Substitutions in a minibinder against a carboxymuconolactone decarboxylase family protein

The target is a carboxymuconolactone decarboxylase family protein from Alloalcanivorax xenomutans.

Target sequence: MPRVFSLIHRNPRLFWGWLCFASRLMPWGRLPAPVREKIILRVAWNCRSRYEWAQHLEIALRIGVRDDEIVATTLFEDSIEVEHDRLLMRACDQLLQCKLIDETTWEALSRSYSDKEMIELVMLTGHYEMIAGVLINSGIEVEPAIEDVIQAFFRRLS

Starting minibinder: MELPPYSYGGSEEERKEAKKFLESSIKEARKLGIDINEVFKIFSFWFGLSKEEALEVYKKVIR

Computed backbone of the complex, before any changes:
């Protein structure tokens, strides 16, 4: 069981409301799972939440996101080769910095995503930013099994 | 693409921990009016409990 669940359950009044909402974003959201995980990885990277990043590294790998796709979520926008991924990361960055996706980026993403999916993208980004705050301030550590996943990943990149 | 169940969370030790966690949280879930099927679906996916295991714990708490 991921340590985030026992952490948030220290406030049991909030726990179930949060978990029911969060489960509709991940894993039972409308966004394609690879898209969702790339967004979460970008949020965790920008927020410097090692715990959130580590958990979603494992999830991304398990659903088949490639190592190069994961690395792309850590790059400056201009260095991201795949245009669709670049647009996703730009939208995430804009949401985290100023809460507004610019019109050009929104219109480009709207060619691939419905209004429902665009709402989900915004809510997913904000939700994981909020959870990053809880995780960072709690100081919880990455589980040993997930530490092994991180080590193997970085070993593959060297 | 659907995620497979949280595979490393399915050990006997982790299921035992998840049962204790369900026991401690279930009164609040009921107070909030959360559908029992949603509780089982969440615990099956995230915590490695079968629906039967989760129902057994639920019945124990609510008697």
């Amino acid at each position: 069981m991921p340590r985030v669940f026992s952490l948030i359950h220290r406030n049991p009044r909030l726990f179930w409301g949060w978990l029911c909402f969060a489960s509709r974003l991940m894993p039972w959201g409308r966004l394609p799972a690879p898209v969702r995980e790339k967004i979460i990885l970008r949020v965790a990277w920008n927020c410097r939440s090692r715990y959130e990043w580590a958990q979603h590294l494992e999830i991304a790998l398990r659903i088949g996101v490639r190592d190069d796709e994961i690395v792309a979520t850590t790059l400056f926008e201009d260095s991201i080769e795949v245009e669709h991924d670049r647009l996703l990361m730009r939208a995430c960055d804009q949401l985290l910095q100023c809460k507004l996706i610019d019109e050009t980026t929104w219109e480009a993403l709207s060619r691939s995503y419905s209004d429902k999916e665009m709402i989900e993208l915004v809510m997913l980004t904000g939700h994981y930013e909020m959870i990053a705050g809880v995780l960072i301030n709690s100081g919880i550590e990455v589980e040993p099994a997930i530490e092994d996943v991180i080590q193997a990943f970085f070993r593959r990149l060297s | 693409m659907e995620l497979p169940p949280y595979s490393y969370g399915g050990s006997e030790e982790e299921r035992k921990e998840a049962k204790k966690f369900l026991e401690s949280s279930i009164k609040e879930a009921r107070k909030l009016g959360i559908d029992i099927n949603e509780v089982f679906k969440i615990f099956s996916f995230w915590f490695g409990l079968s629906k039967e295991e989760a129902l057994e714990v639920y019945k124990k708490v609510i008697r």

Nothing here was measured: all structures and outcomes are computed predictions.

Predicted binding for L3E+I34V is far better than for the starting design. Binder L3, in a loop, lies against target M26, I59 and I63. Glutamate keeps the I63 contact and adds a salt bridge to target R36, while V34, also in a loop, retains isoleucine's contacts with target W16 and C20. The charge pair is a plausible cause, but neither substitution is tested alone. This mutant becomes the template, the best design so far, on which further mutants are built.

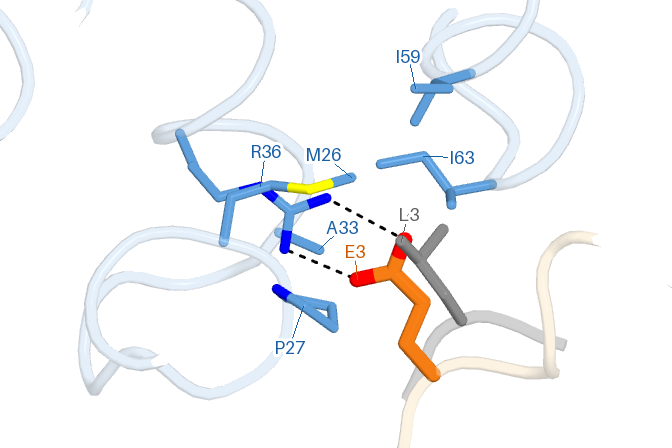
L3E near target M26, R36, I59 and I63, with the old side chain gray, the new one orange and target residues blue. Throughout, dashed lines are the polar contacts of just the one model drawn; the text goes by what most predictions agree on, which may be fewer bonds.

Introduced into the template, S24L+V34A has little effect on modelled binding. Leucine in helix 1 rests on target H9 and P12, where serine only grazes H9, but alanine gives up most of valine's contact with target W16 and C20. Gain and loss may cancel. Binder E2 also takes over the R36 salt bridge from E3. The template stays.

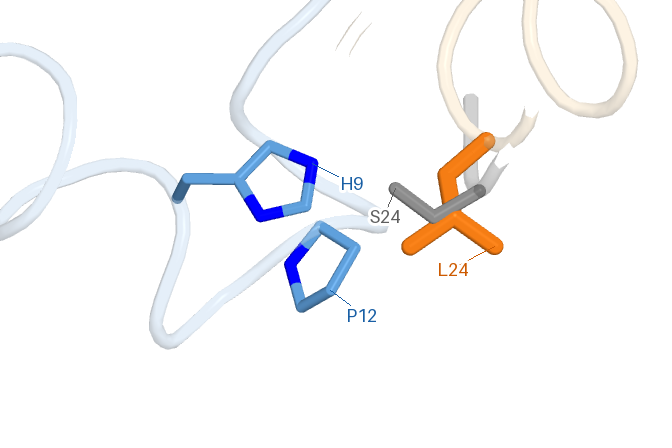
S24L beside target H9 and P12, with the old binder overlaid on the new pose.

What F21V does to predicted binding is reduce it. Binder F21, in helix 1, touches target M1, F5, S6, H9 and F15. Valine loses F5 and S6 and the binder shifts, suggesting that a short, branched side chain cannot fill this aromatic site.

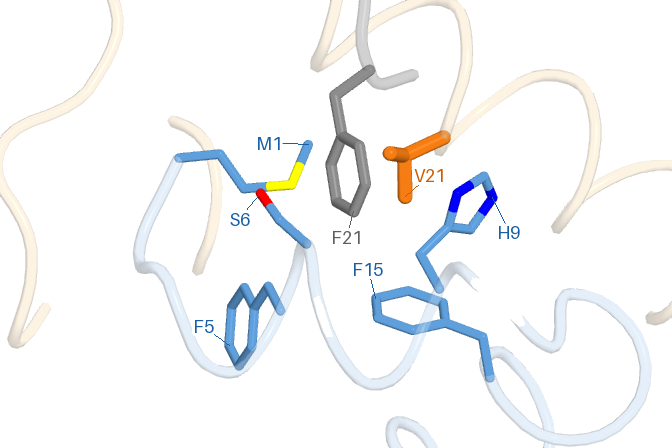
F21V among target M1, F5, S6, H9 and F15.

With V39Y, computed binding worsens. Both side chains meet target W16 from helix 2, but in the mutant binder V34 loses W16 and F45 loses target W28, although other contacts form. The larger ring may disturb a close fit.

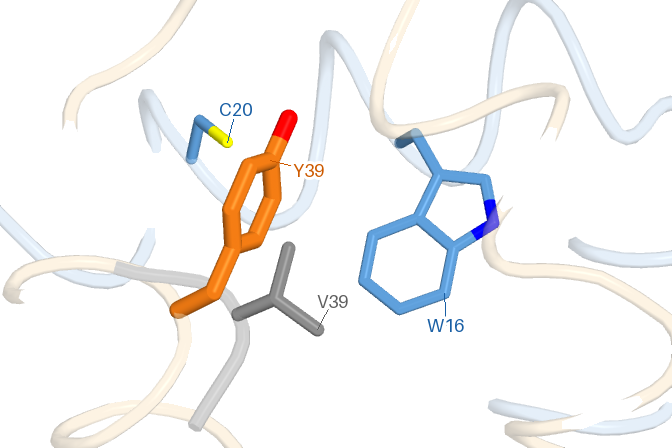
V39Y near target W16 and C20.

Y6L is predicted to bind less well than the template. The binder's loop tyrosine contacts target P2, I59 and R62 and hydrogen-bonds to Q55. Leucine keeps only I59 and R62, probably because it lacks both the reach and the hydroxyl.

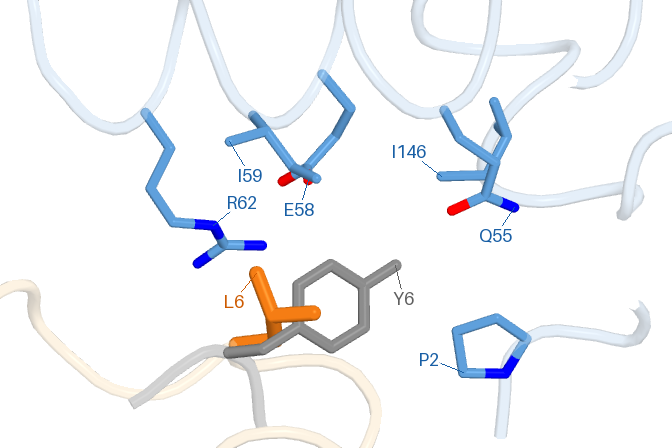
Y6L with target P2, Q55, I59 and R62.

A29G+E38K severely impairs predicted binding, leaving no reliable model of the complex. In the template, A29 in helix 1 touches target W16, and E38 in helix 2 forms a salt bridge with target R24. Glycine removes a methyl group and tends to destabilize helices, while lysine would put a positive charge beside arginine. Either could be responsible.

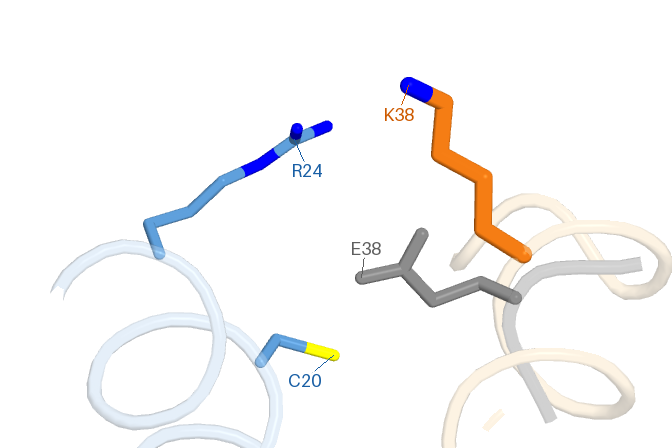
E38K near target C20 and R24.

The expected effect of F47L is a large drop in binding. Binder F47, in helix 2, lies against target M1 and F5, and with leucine the binder cannot be placed with confidence. Hydrophobicity alone seems insufficient here; the ring's size and flat shape probably matter.

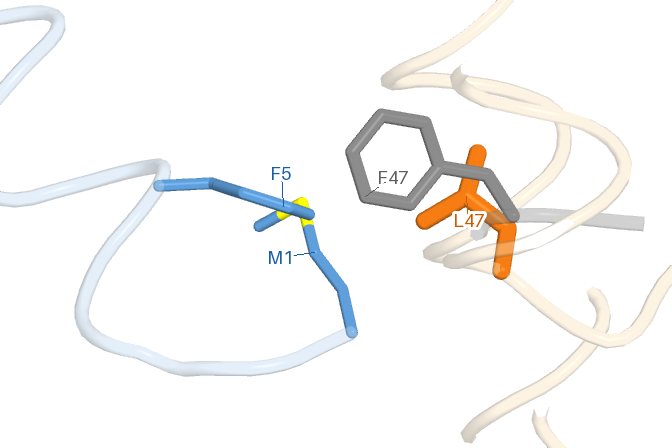
F47L next to target M1 and F5.

For K41L, modelled binding weakens. Lysine and leucine both touch target W28 from helix 2, but the mutant shifts and binder E3 loses target R36 and I63. Lysine's long carbon chain and charged tip can suit a tryptophan face, which may explain why the more hydrophobic residue fares worse.

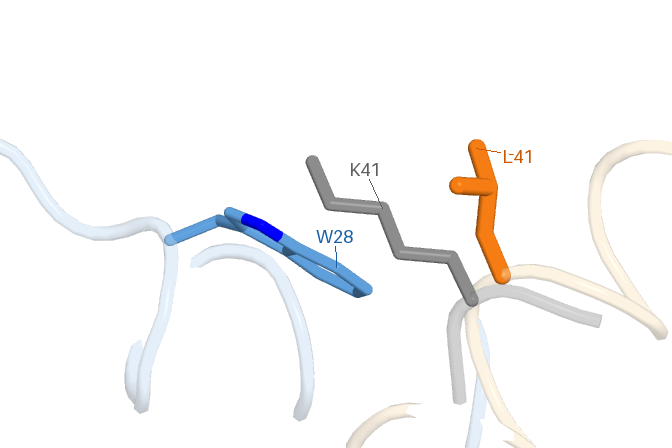
K41L against target W28.

Predicted binding for L32S is better than the template's. Leucine in helix 1 touches target W16, whereas serine makes no lasting target contact. Binder S25 and V34 also lose W16, but E3 gains target P27, and Y6 gains target F5 and M26. Removing bulk may let the binder's N-terminal loop settle more closely. L32S joins the template.

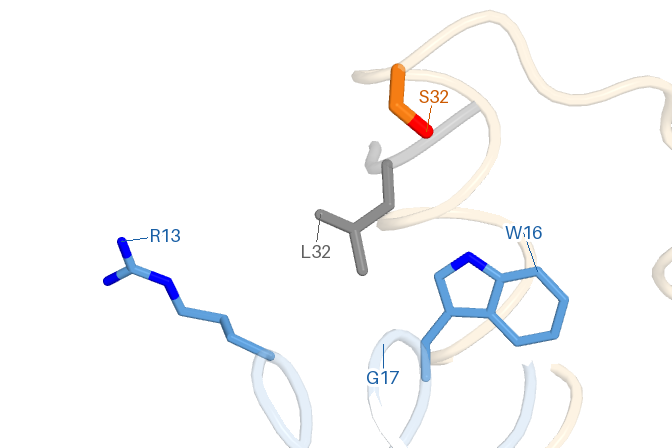
L32S near target R13, W16 and G17.

In this new template, F21L impairs computed binding. Like valine, leucine keeps target M1, H9 and F15 but loses F5 and S6. Two aliphatic replacements with the same losses suggest that the site needs a ring.

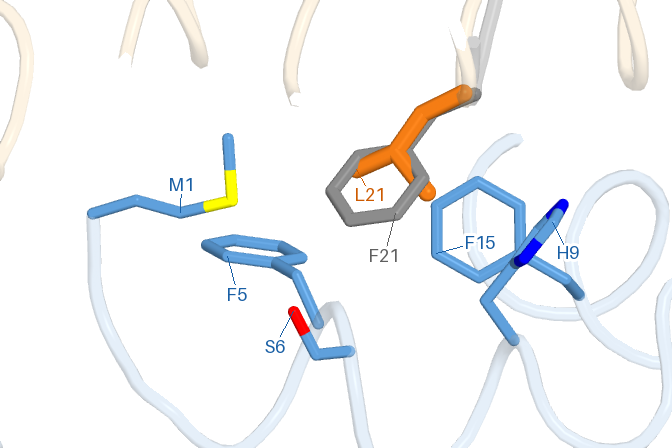
F21L among target M1, F5, S6, H9 and F15.

F45Y does essentially nothing to predicted binding. Either ring in helix 2 rests on target P27 and W28, and the added hydroxyl finds no hydrogen-bond partner on the target. The template keeps phenylalanine.

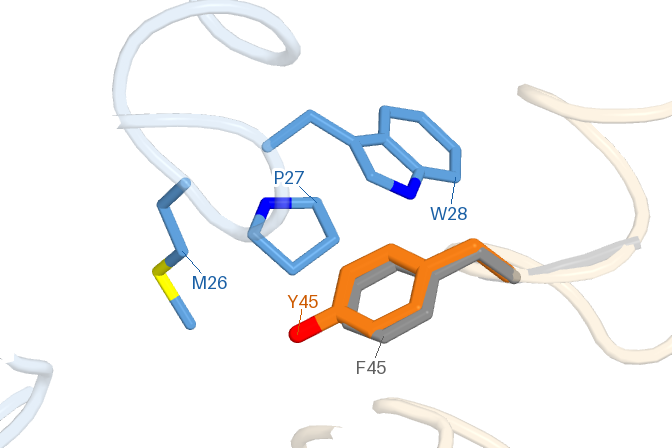
F45Y beside target M26, P27 and W28.

With E17S, modelled binding holds. Glutamate in helix 1 touches target M1 and hydrogen-bonds to target S6, while serine keeps only M1. That bond apparently contributes little, and the template is unchanged.

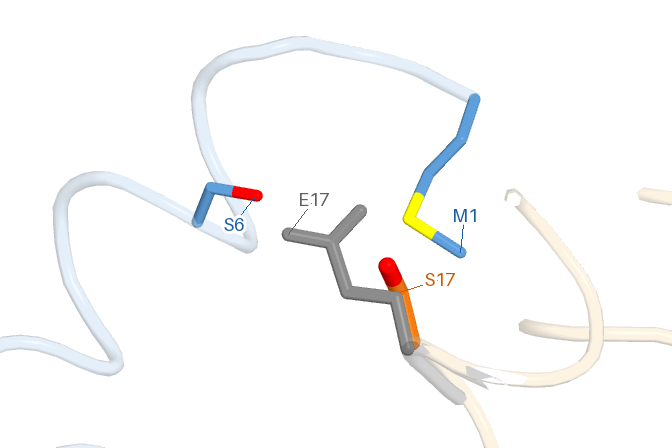
E17S near target M1 and S6.

Y8M+F47N is expected to bind far worse than the template, and yields no dependable complex. Binder Y8, in the loop, only brushes target R62, whereas F47 covers target M1 and F5, a nonpolar surface ill suited to asparagine. The earlier F47L result points toward position 47, though Y8M may contribute.

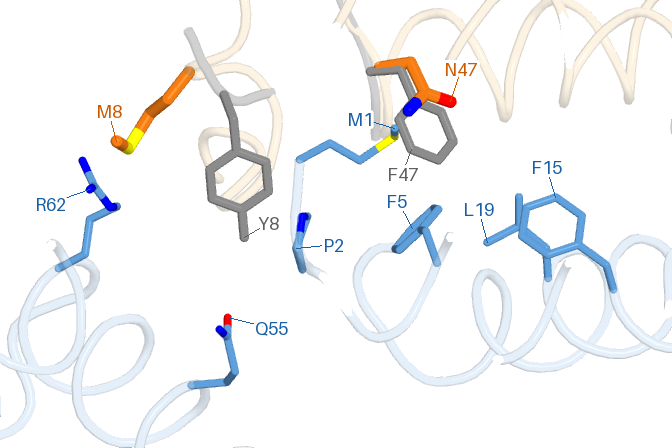
Y8M+F47N with target M1, P2, F5 and R62.

Introducing K41M+I42V weakens predicted binding. Methionine keeps lysine's contact with target W28. Next door in helix 2, I42 spans target W16, L19, S23 and W28, and the shorter valine loses S23. The R36 salt bridge again passes from binder E3 to E2. Looser packing, the missing charge or both could account for the decline.

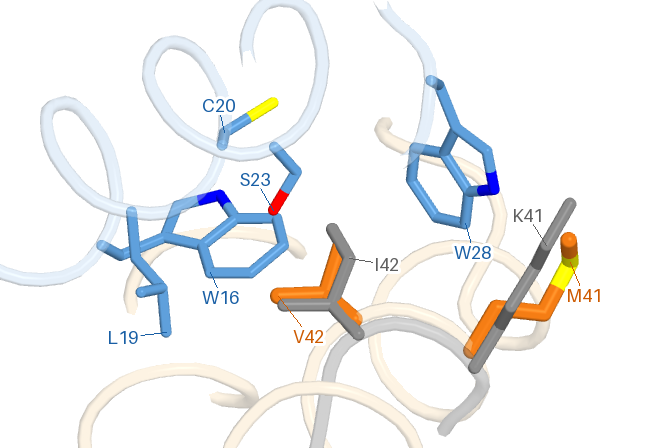
K41M+I42V with target W16, L19, S23 and W28.

What E17S+V39A does to computed binding is sharply reduce it. Binder S17 now has no stable target contact, and A39 still touches target W16, as valine does. Since E17S alone is neutral, the cost probably comes from V39A or the combination. With both alanine and tyrosine faring poorly, position 39 seems to need a medium-sized side chain.

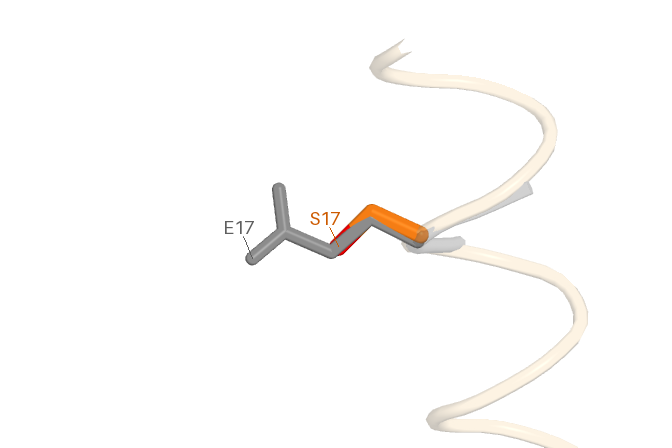
E17S, with the old binder overlaid on the new pose and no target residue near enough to draw.

For F21Y, predicted binding improves. Tyrosine gives up target M1 but keeps the ring contacts with F5, H9 and F15, and adds a hydrogen bond to the backbone of target S6. Binder Y8 also takes over target F5 from Y6. Unlike at position 45, the hydroxyl has a partner, which probably explains the gain. F21Y joins the template.

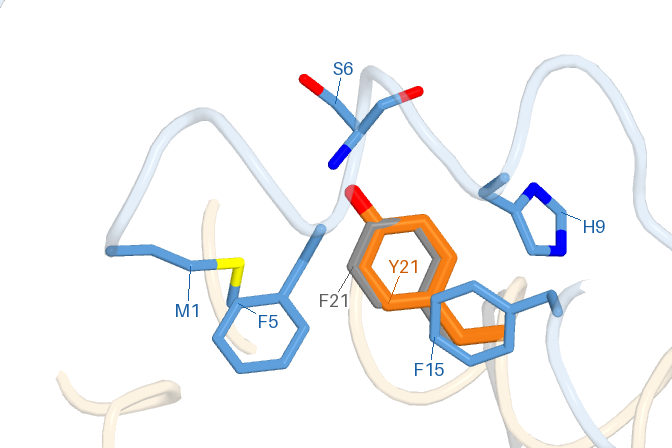
F21Y among target M1, F5, S6, H9 and F15.

Modelled binding for S32E is far worse than the template's. Glutamate reaches target R13 and W16, where serine makes no lasting contact, but forms no salt bridge. The binder shifts, and its E3 and Y6 lose target P27 and M26, contacts gained with L32S. As with leucine, a longer side chain here seems to come at the loop's expense.

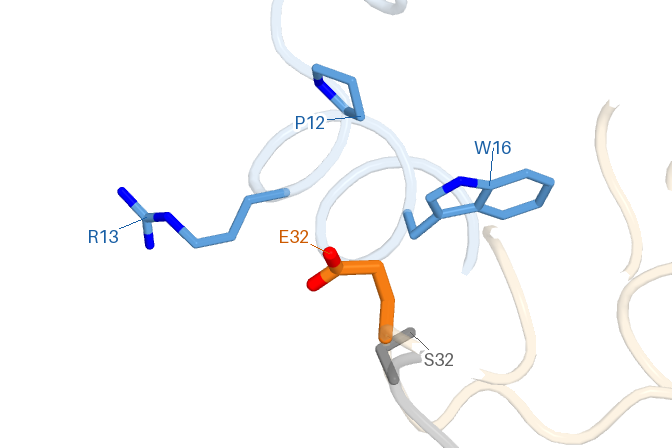
S32E near target P12, R13 and W16, with the old binder overlaid on the new pose.

The best design is L3E+F21Y+L32S+I34V, which has a confidently modelled interface and is predicted to bind far better than the starting design.

Final sequence: MEEPPYSYGGSEEERKEAKKYLESSIKEARKSGVDINEVFKIFSFWFGLSKEEALEVYKKVIR

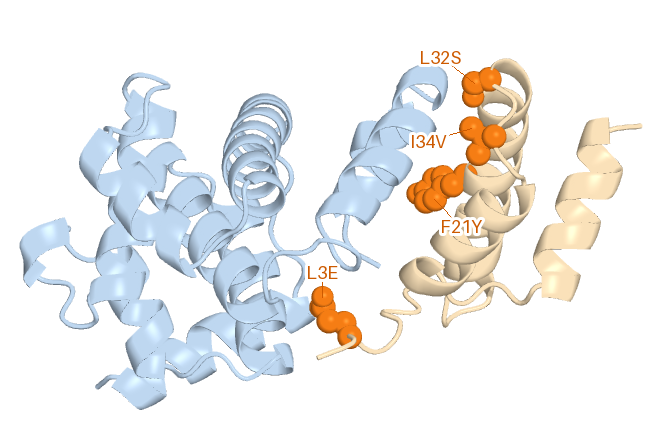
The final complex, with the target pale blue, the binder pale orange and side chains changed from the start as orange spheres.

The predictions favor a binder that covers the target's aromatic surface with closely fitted side chains. Around target M1 and F5, they favor rings: phenylalanine at binder position 47, and tyrosine at 21, where it also bonds to the S6 backbone. Target W16, L19 and W28 are covered by helix 2, where valine at 39, lysine at 41 and isoleucine at 42 are best kept, and position 45 accepts phenylalanine or tyrosine. Binder F43 and W46 also contact the target but are untested.

In the binder's loop, the predictions favor tyrosine at 6, against target I59 and R62. Glutamates at 3 and 38 complement target R36 and R24, although neither is tested in isolation. Position 32 does best with a small serine that stays clear of the target. The changes to avoid are replacing the rings at 6, 21 or 47 with aliphatic side chains, resizing 39, putting leucine at 41, lengthening 32, and combining glycine at 29 with lysine at 38.